# Antibody Fv designs against endodeoxyribonuclease RusA

Target, endodeoxyribonuclease RusA: MAKIWKYTIDLPPMGTPRPRTRRLDDGRTITYYDRAYSEYLDAIQARLIRDKAINDDFFDVVNTELGVKAEVMFYVQAPRSQNRLKKLTRTTAPDIDNLLKAVLDGIFRGLEVKDSRIAMVSMAKFQEIDNPRTEIVLRGIE

Starting Fv: VH: QVQLVQSGAEVKKPGASVKVSCKAFGYTFTDYNIHWVRQAPGQGLEWVGWINPEYGFTNYAQKFQGRVTMTRDTSISTAYMELSRLRSDDTAVYYCAREDPDLFALDIWGQGTMVTVSS VL: DIQMTQSPSSVSASVGDRVTIACRASESIDYALNWYQQRPGKAPQLLIYAASMLHSGVPSRFSGSGSGTDFTLTINSLQPEDFATYYCQQDKRSPLTFGGGTKLEIK

Backbone model:
């Protein structure tokens, strides 16, 4: 039947920033991301390893012949000064495409299988005060 | 001028908590990470952790995990470090410091907040 | 965790001297090494980042070198304001760690 993989990343969602460059004293130029982003990706990987989430079910889904549909819900941190949300959806930064890129970079980091296997995407961006997170479902396309 | 201004000295008893503030001036607060570094009297520098003010992402040294909470209020450009279940060896000067993302270094430091834990 | 070892722990020198301070990492940190100066009773100040890059406003008598595990801070022609404690710090990965410090005292 339909192959499904689900996972929740219990971190405040972060979007992919613009990469930075630095010229070293020996003349080399290096490209890098700021600490927040690199540690966000590391934290995603650490959670995936802790939970043994990159498992047979994951590979069954991502190796589906017709590709993968990703369904992603972002719960972006709202200011703690709010007692309650004024509205559920988030209509300000970060941009939802940057949020998607970040999460996929974290999940597929170091794997032979690539996020290019994802052929369809459905996503939403919400606000959250107490439980910022990313909820992900990968489905094999049938 | 770019600066970080910290709250005043605190004297606490063992078992209490302390919350130190760090207010940023002269730059866009959410563009820079804030680190917390402490220094016990006559000792070296010890990293406590950092917070990204834009997203609220934090990372703490294992030694403080479970006792430290770093927060911020972007509406007043202020970062906070709260350390709970204090013990006498938490006596130190606590610094906040800004990390420049182009340098990967702590380029602006607050003046420090002395926290004394004594019976 | 990456351990940072500084040597010497203290050094006595005179104005005009050349001083070299060593810092060694327990594993390769490539170029991810910063140096800070702390004058008595003051907060640390950034001197050098990325092993060898002088921070804005830092006098050219300060220089840094090294990569991998072995790093050096050099101060040419010491001035009275250079008598302070110097710390190396790695920024390769969390937890960020500092060397034990090198106290530079006037002879």
């Amino acid at each position: 039947m339909a192959k499904i993989w689900k996972y929740t990343i219990d971190l405040p969602p972060m979007g992919t920033p613009r990469p930075r460059t630095r010229r070293l004293d020996d003349g080399r130029t290096i490209t890098y991301y700021d600490r927040a982003y690199s540690e966000y990706l590391d934290a995603i990987q650490a959670r995936l390893i802790r939970d043994k989430a990159i498992n047979d079910d994951f590979f069954d889904v991502v190796n589906t012949e017709l590709g993968v549909k990703a369904e992603v819900m972002f719960y972006v941190q709202a200011p703690r000064s709010q007692n309650r949300l004024k509205k559920l959806t988030r209509t300000t930064a970060p941009d939802i495409d940057n949020l998607l890129k970040a999460v996929l970079d974290g999940i597929f980091r170091g794997l032979e299988v690539k996020d290019s296997r994802i052929a369809m995407v459905s996503m939403a961006k919400f606000q959250e005060i107490d439980n910022p997170r990313t909820e992900i479902v990968l489905r094999g396309i049938e | 001028q770019v600066q970080l201004v910290q709250s005043g000295a605190e004297v606490k008893k063992p078992g209490a908590s302390v919350k130190v503030s760090c207010k940023a001036f002269g730059y866009t607060f959410t563009d820079y990470n804030i680190h917390w570094v402490r220094q016990a009297p006559g000792q070296g520098l010890e990293w406590v952790g950092w917070i990204n003010p834009e997203y609220g992402f934090t990372n703490y040294a294992q030694k403080f995990q479970g006792r430290v909470t770093m927060t911020r209020d972007t509406s007043i450009s202020t970062a906070y470090m709260e350390l709970s279940r204090l013990r006498s060896d938490d006596t130190a000067v606590y610094y906040c410091a800004r990390e420049d993302p182009d340098l990967f270094a702590l380029d602006i430091w607050g003046q420090g907040t002395m926290v004394t834990v004594s019976s | 965790d990456i351990q940072m070892t500084q040597s010497p722990s203290s050094v006595s020198a005179s104005v005009g001297d050349r001083v070299t301070i060593a810092c060694r990492a327990s594993e390769s940190i490539d170029y991810a090494l910063n140096w800070y100066q702390q004058r008595p009773g003051k907060a640390p100040q950034l001197l050098i980042y990325a092993a060898s890059m002088l921070h804005s406003g830092v006098p050219s008598r300060f220089s840094g070198s090294g990569s991998g595990t072995d790093f050096t801070l050099t101060i040419n022609s010491l001035q009275p304001e250079d008598f302070a404690t110097y710390y190396c710090q790695q920024d390769k990965r969390s937890p960020l760690t500092f060397g034990g410090g090198t106290k530079l005292e006037i002879k």

Every structure and binding effect described here is a computer prediction, not a measurement.

## CDR-H1 and CDR-L2

The first candidate carries Y32D in the heavy chain (HC; the light chain is LC, and each chain is numbered sequentially). HC Tyr32 has no steady contact with the target. Owing to this edit, the predicted complex weakens, and the starting design remains the template. The candidate cannot be placed reliably on RusA, and no lost contact explains why.

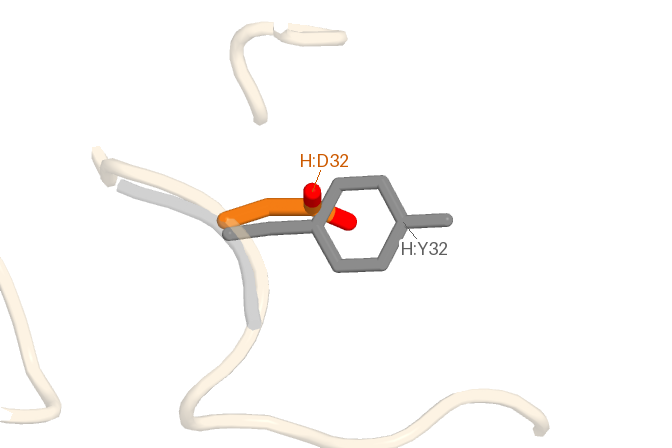
HC Y32D has no target residue near enough to draw; close-ups show the old side chain in gray, the new one in orange and target residues in blue. Only one of the repeated predictions is pictured each time, with dashes for its possible hydrogen bonds; the text counts only contacts that most of the models share.

LC M53F replaces a methionine that grazes target Asp25. Grafting it onto the template improves the modelled grip on the target, and this candidate becomes the template. LC Phe53 lightly touches target Arg23 as well as Asp25. A rigid ring may suit this edge better than a flexible chain, though such faint contacts are thin evidence.

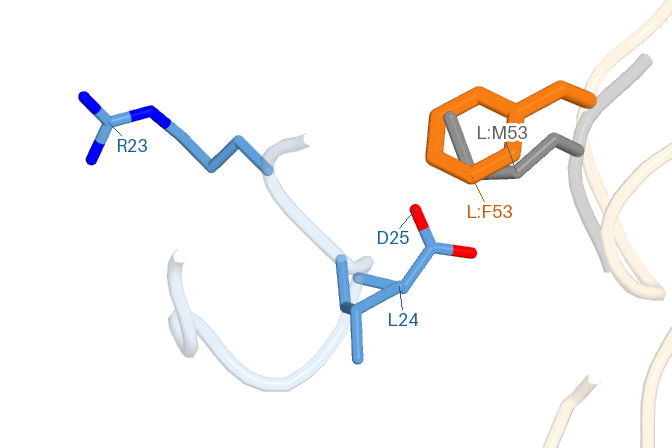
LC M53F is shown beside target Arg23, Leu24 and Asp25.

## CDR-H3 and the surrounding loops

HC P101S replaces a proline resting against target Arg20. With this edit, predicted affinity falls, so the template is kept. No dependable binding mode emerges. Proline restricts the backbone, and in this template the loop may need that stiffness.

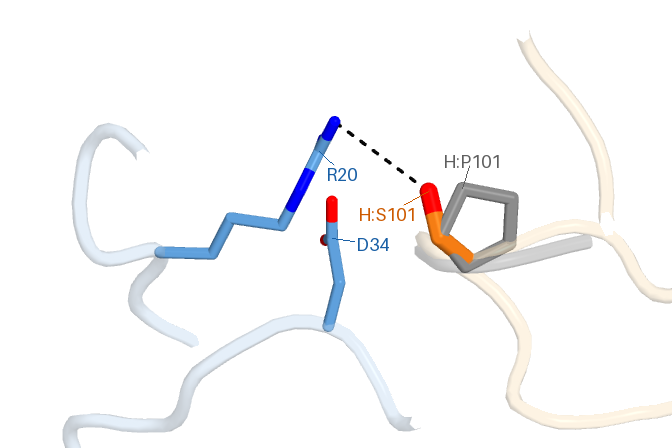
HC P101S is shown with target Arg20 and Asp34.

The next candidate combines HC N59R, HC D102N and LC S52G. HC Asn59 hydrogen-bonds to target Glu39, and LC Ser52 to target Asp25. HC Asp102 forms a salt bridge with target Arg20 and backbone hydrogen bonds with target Arg22 and Tyr32. Computed against the template, the set is strongly negative for binding and is dropped. The model settles on no clear complex. Losing the charge that pairs with Arg20 is a plausible cause, but the edits cannot be separated.

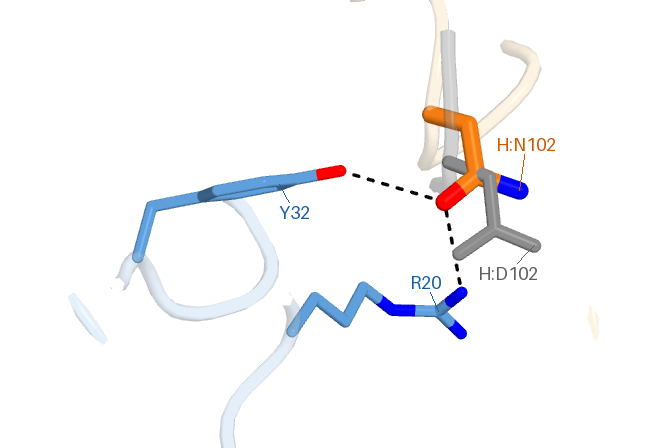
HC D102N is shown with target Arg20 and Tyr32.

HC F104S, LC Y49L and LC A50Y come together. HC Phe104 lies against target Tyr32, Asp34 and Arg35. LC Ala50 sits against target Arg22, which the framework residue LC Tyr49 just brushes. The bottom line is poorer predicted binding, and the template stands. The new contacts are uncertain. Removing the rings may leave gaps, or the larger residue at LC 50 may crowd Arg22.

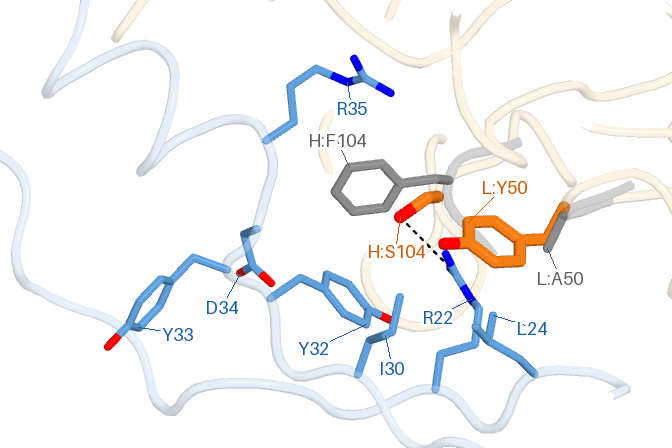
HC F104S and LC A50Y are shown among target residues including Arg22, Tyr32, Asp34 and Arg35.

Another candidate joins HC F57E, HC D102Y and LC L96W. HC Phe57 covers a largely nonpolar target patch that includes Met14 and Tyr40, HC Asp102 pairs with target Arg20, and LC Leu96 leans on target Arg35. Owing to these edits, the modelled complex weakens greatly, and none is kept. No reliable arrangement is found. A charge on the nonpolar patch, a lost salt bridge and extra bulk beside Arg35 could each contribute.

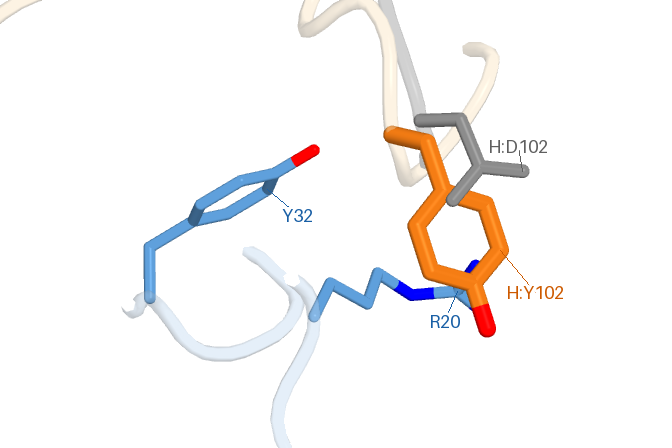
HC D102Y, laid onto the earlier design's pose, is shown with target Arg20 and Tyr32.

## CDR-H2 and its neighbours

HC N59Y replaces the asparagine that hydrogen-bonds to target Glu39. Grafting it onto the template leaves the predicted grip about the same, and it is not adopted. HC Tyr59 only skims Glu39, and HC Trp50 loses its hydrogen bond to that residue. The LC gains backbone hydrogen bonds to target Arg35 and Glu39 but loses contacts with target Leu24 and Arg28, so gains and losses may cancel.

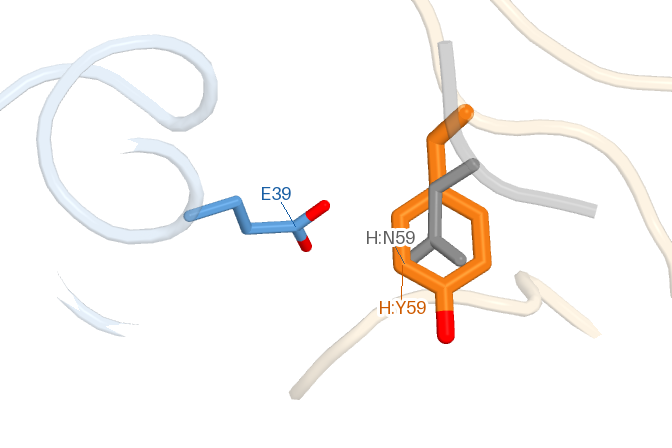
HC N59Y is shown next to target Glu39.

HC Y55M, HC P101T and LC F53K are tried as a set. On the target, HC Tyr55 rests against Pro13, Met14 and Pro94, HC Pro101 meets Arg20, and LC Phe53 grazes Arg23 and Asp25. With these edits, expected affinity falls sharply, and the template is retained. The candidate has no well-defined placement. Lost ring packing or a lysine near the target's arginines might be responsible, but neither is tested alone.

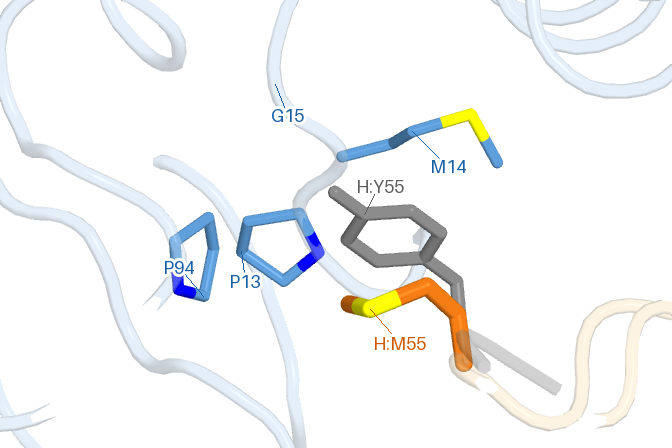
HC Y55M is shown with target Pro13, Met14, Gly15 and Pro94.

The following candidate combines HC Y32D, HC N59Y and HC F104R. HC Tyr32 makes no lasting contact, HC Asn59 bonds to target Glu39, and HC Phe104 lies against target Tyr32, Asp34 and Arg35. Computed against the template, the outcome is strongly positive for binding, and all three edits enter the new template.

HC Arg104 still packs against target Tyr32 and Arg35 and adds a hydrogen bond to the backbone of target Tyr33, despite the nearby like charge of Arg35. HC Tyr59 rests on Glu39, while HC Asp32 has no steady partner. New hydrogen bonds link HC Asn33 to target Asp34 and HC Tyr55 to the backbone of target Gly15. HC Trp50 loses its bond to Glu39, and HC Phe57 leaves target Leu11 and Ala43. Arginine may help because it can both pack and donate hydrogen bonds. However, F104R is not tested alone, and the other edits, singly unfavorable or neutral, may behave differently in combination.

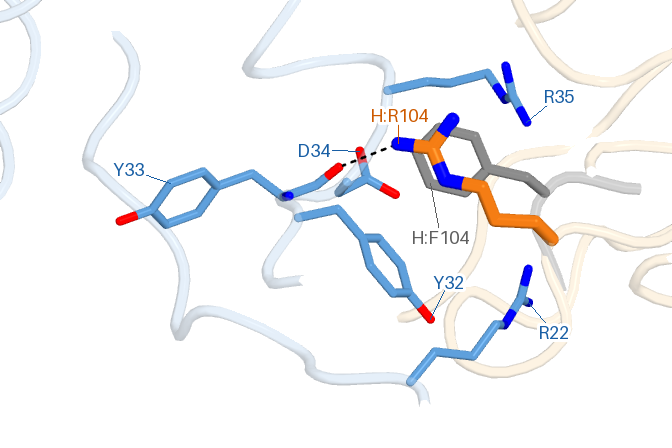
HC F104R is shown with target Arg22, Tyr32, Tyr33, Asp34 and Arg35.

HC Y59R, HC L103W and LC S52K follow. HC Tyr59 rests on target Glu39, HC Leu103 makes a backbone hydrogen bond to target Arg22, and LC Ser52 bonds to target Asp25. The bottom line on this trio is much poorer predicted binding, so the template stays. No trustworthy complex is obtained. The new positive charges look complementary to Glu39 and Asp25, but any of the three replacements may fit badly.

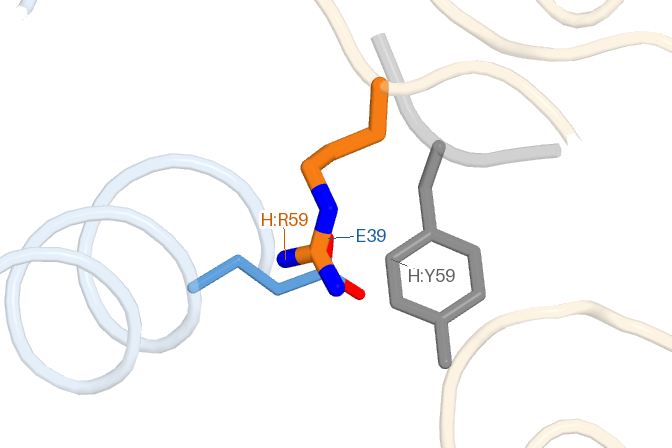
HC Y59R is shown next to target Glu39.

## The target's Arg20 to Arg28 stretch

LC D30Q replaces a CDR-L1 aspartate that forms a salt bridge with Arg28 on a target strand. Owing to this edit, the complex is predicted to weaken, and the aspartate is kept. LC Gln30 finds no steady partner. LC Asp91 gains a backbone hydrogen bond to target Arg35, which apparently does not make up for the lost charge pair.

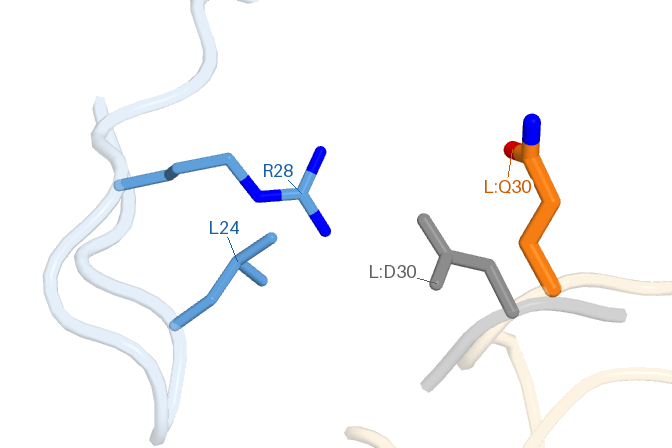
LC D30Q is shown with target Leu24 and Arg28.

HC P101S returns on the current template, where the proline touches target Arg20 and makes a backbone hydrogen bond to target Tyr32. With the edit, computed affinity stays about where it was, and the template is unchanged. HC Ser101 hydrogen-bonds to Arg20 through both backbone and side chain, while LC Tyr49 and Phe53 settle against target Arg22. These contacts may offset the loss of proline. The same edit was unfavorable earlier, so its cost seems to depend on the surrounding sequence.

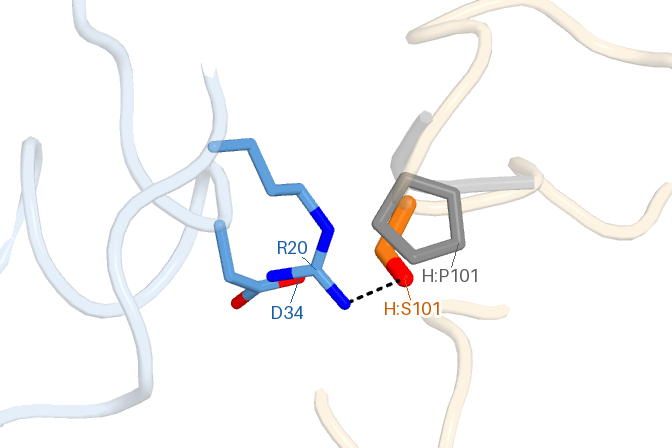
HC P101S is shown beside target Arg20 and Asp34.

LC S52H alters the serine that hydrogen-bonds to Asp25 in a target loop. Grafting it onto the template loosens the predicted grip, so serine stays. LC His52 keeps a hydrogen bond to Asp25 and also presses against it. The contacts do not explain the decline, though the site may prefer a small polar residue.

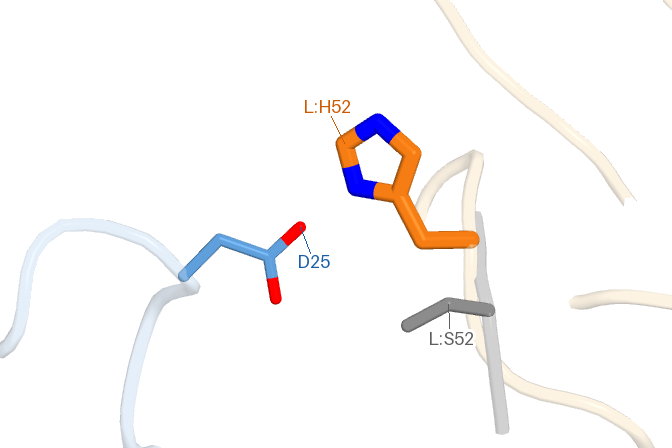
LC S52H is shown next to target Asp25.

LC Y31F removes the hydroxyl from a tyrosine lying against target Leu24 and Asp26. Computed against the template, the result is essentially flat for binding, and the edit is not carried forward. LC Phe31 keeps both contacts and adds target Asp25, while LC Ser52 loses its hydrogen bond there. The ring probably matters more than the hydroxyl.

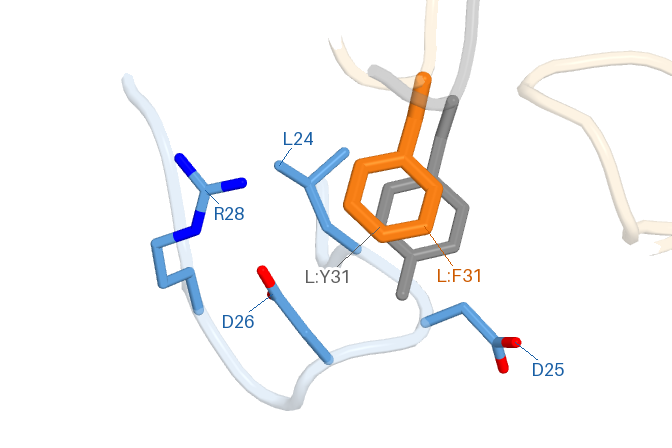
LC Y31F is shown with target Leu24, Asp25, Asp26 and Arg28.

## Around target Met14 and Arg22

HC F57V shrinks a side chain that now contacts target Met14, Glu39 and Tyr40. The bottom line on this edit is improved predicted binding, and the candidate becomes the template. HC Val57 touches only Met14. Elsewhere, HC Arg104 gains a hydrogen bond to target Ser38, LC Tyr49 packs against target Arg22, and LC Asp91 makes a backbone hydrogen bond to target Arg35. A smaller, still nonpolar residue may let the rest of the Fv seat better.

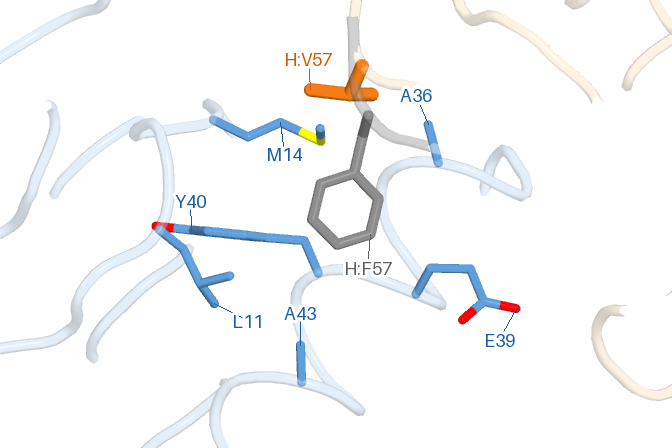
HC F57V is shown among target residues including Met14, Glu39 and Tyr40.

LC Y49K replaces the framework tyrosine now lying against target Arg22. Owing to this edit, the modelled complex weakens severely, and the template is kept. The candidate cannot be positioned with confidence. The likely reason is that lysine removes an aromatic surface and brings a positive charge next to the arginine.

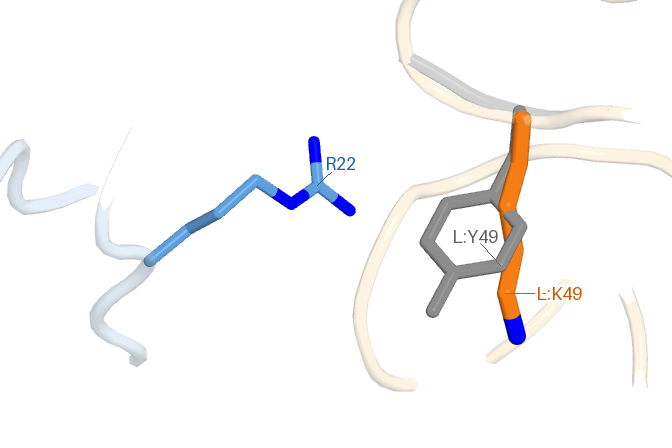
LC Y49K, laid onto the earlier design's pose, is shown with target Arg22.

## The whole interface

The best design carries HC Y32D, F57V, N59Y and F104R together with LC M53F. It is predicted to bind far better than the start, and its interface is modelled with confidence.

Final Fv: VH: QVQLVQSGAEVKKPGASVKVSCKAFGYTFTDDNIHWVRQAPGQGLEWVGWINPEYGVTYYAQKFQGRVTMTRDTSISTAYMELSRLRSDDTAVYYCAREDPDLRALDIWGQGTMVTVSS VL: DIQMTQSPSSVSASVGDRVTIACRASESIDYALNWYQQRPGKAPQLLIYAASFLHSGVPSRFSGSGSGTDFTLTINSLQPEDFATYYCQQDKRSPLTFGGGTKLEIK

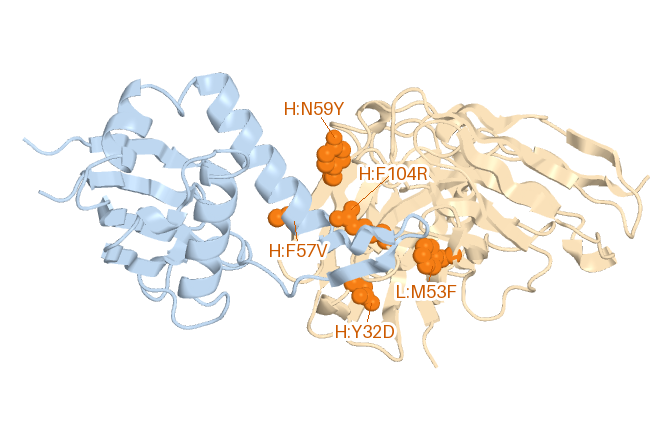
The final complex is shown with the target in pale blue, the binder in pale orange and side chains that differ from the start as orange spheres.

Along RusA's arginine-rich strands, the predictions favor acidic and aromatic partners. HC Asp102 pairs with target Arg20, LC Asp30 pairs with target Arg28, and LC Tyr49 and Phe53 lie against target Arg22. Single edits support those three LC choices, whereas HC Asp102 is changed only in combinations. Nearby, the predictions favor serine at LC 52 and accept either tyrosine or phenylalanine at LC 31.

On the target helix, the favored design meets Arg35 with HC Glu99, HC Trp50 and LC Leu96, and meets Glu39 with HC Tyr59 and LC Ser94. It places a long hydrogen-bond donor at HC 104, and covers target Met14 with HC Tyr55 and a small nonpolar residue at HC 57.

The predictions argue against lysine at LC 49, histidine at LC 52 and removing the acid at LC 30. Less certainly, because these changes come only in sets, they also disfavor arginine at HC 59 and losing the acid at HC 102.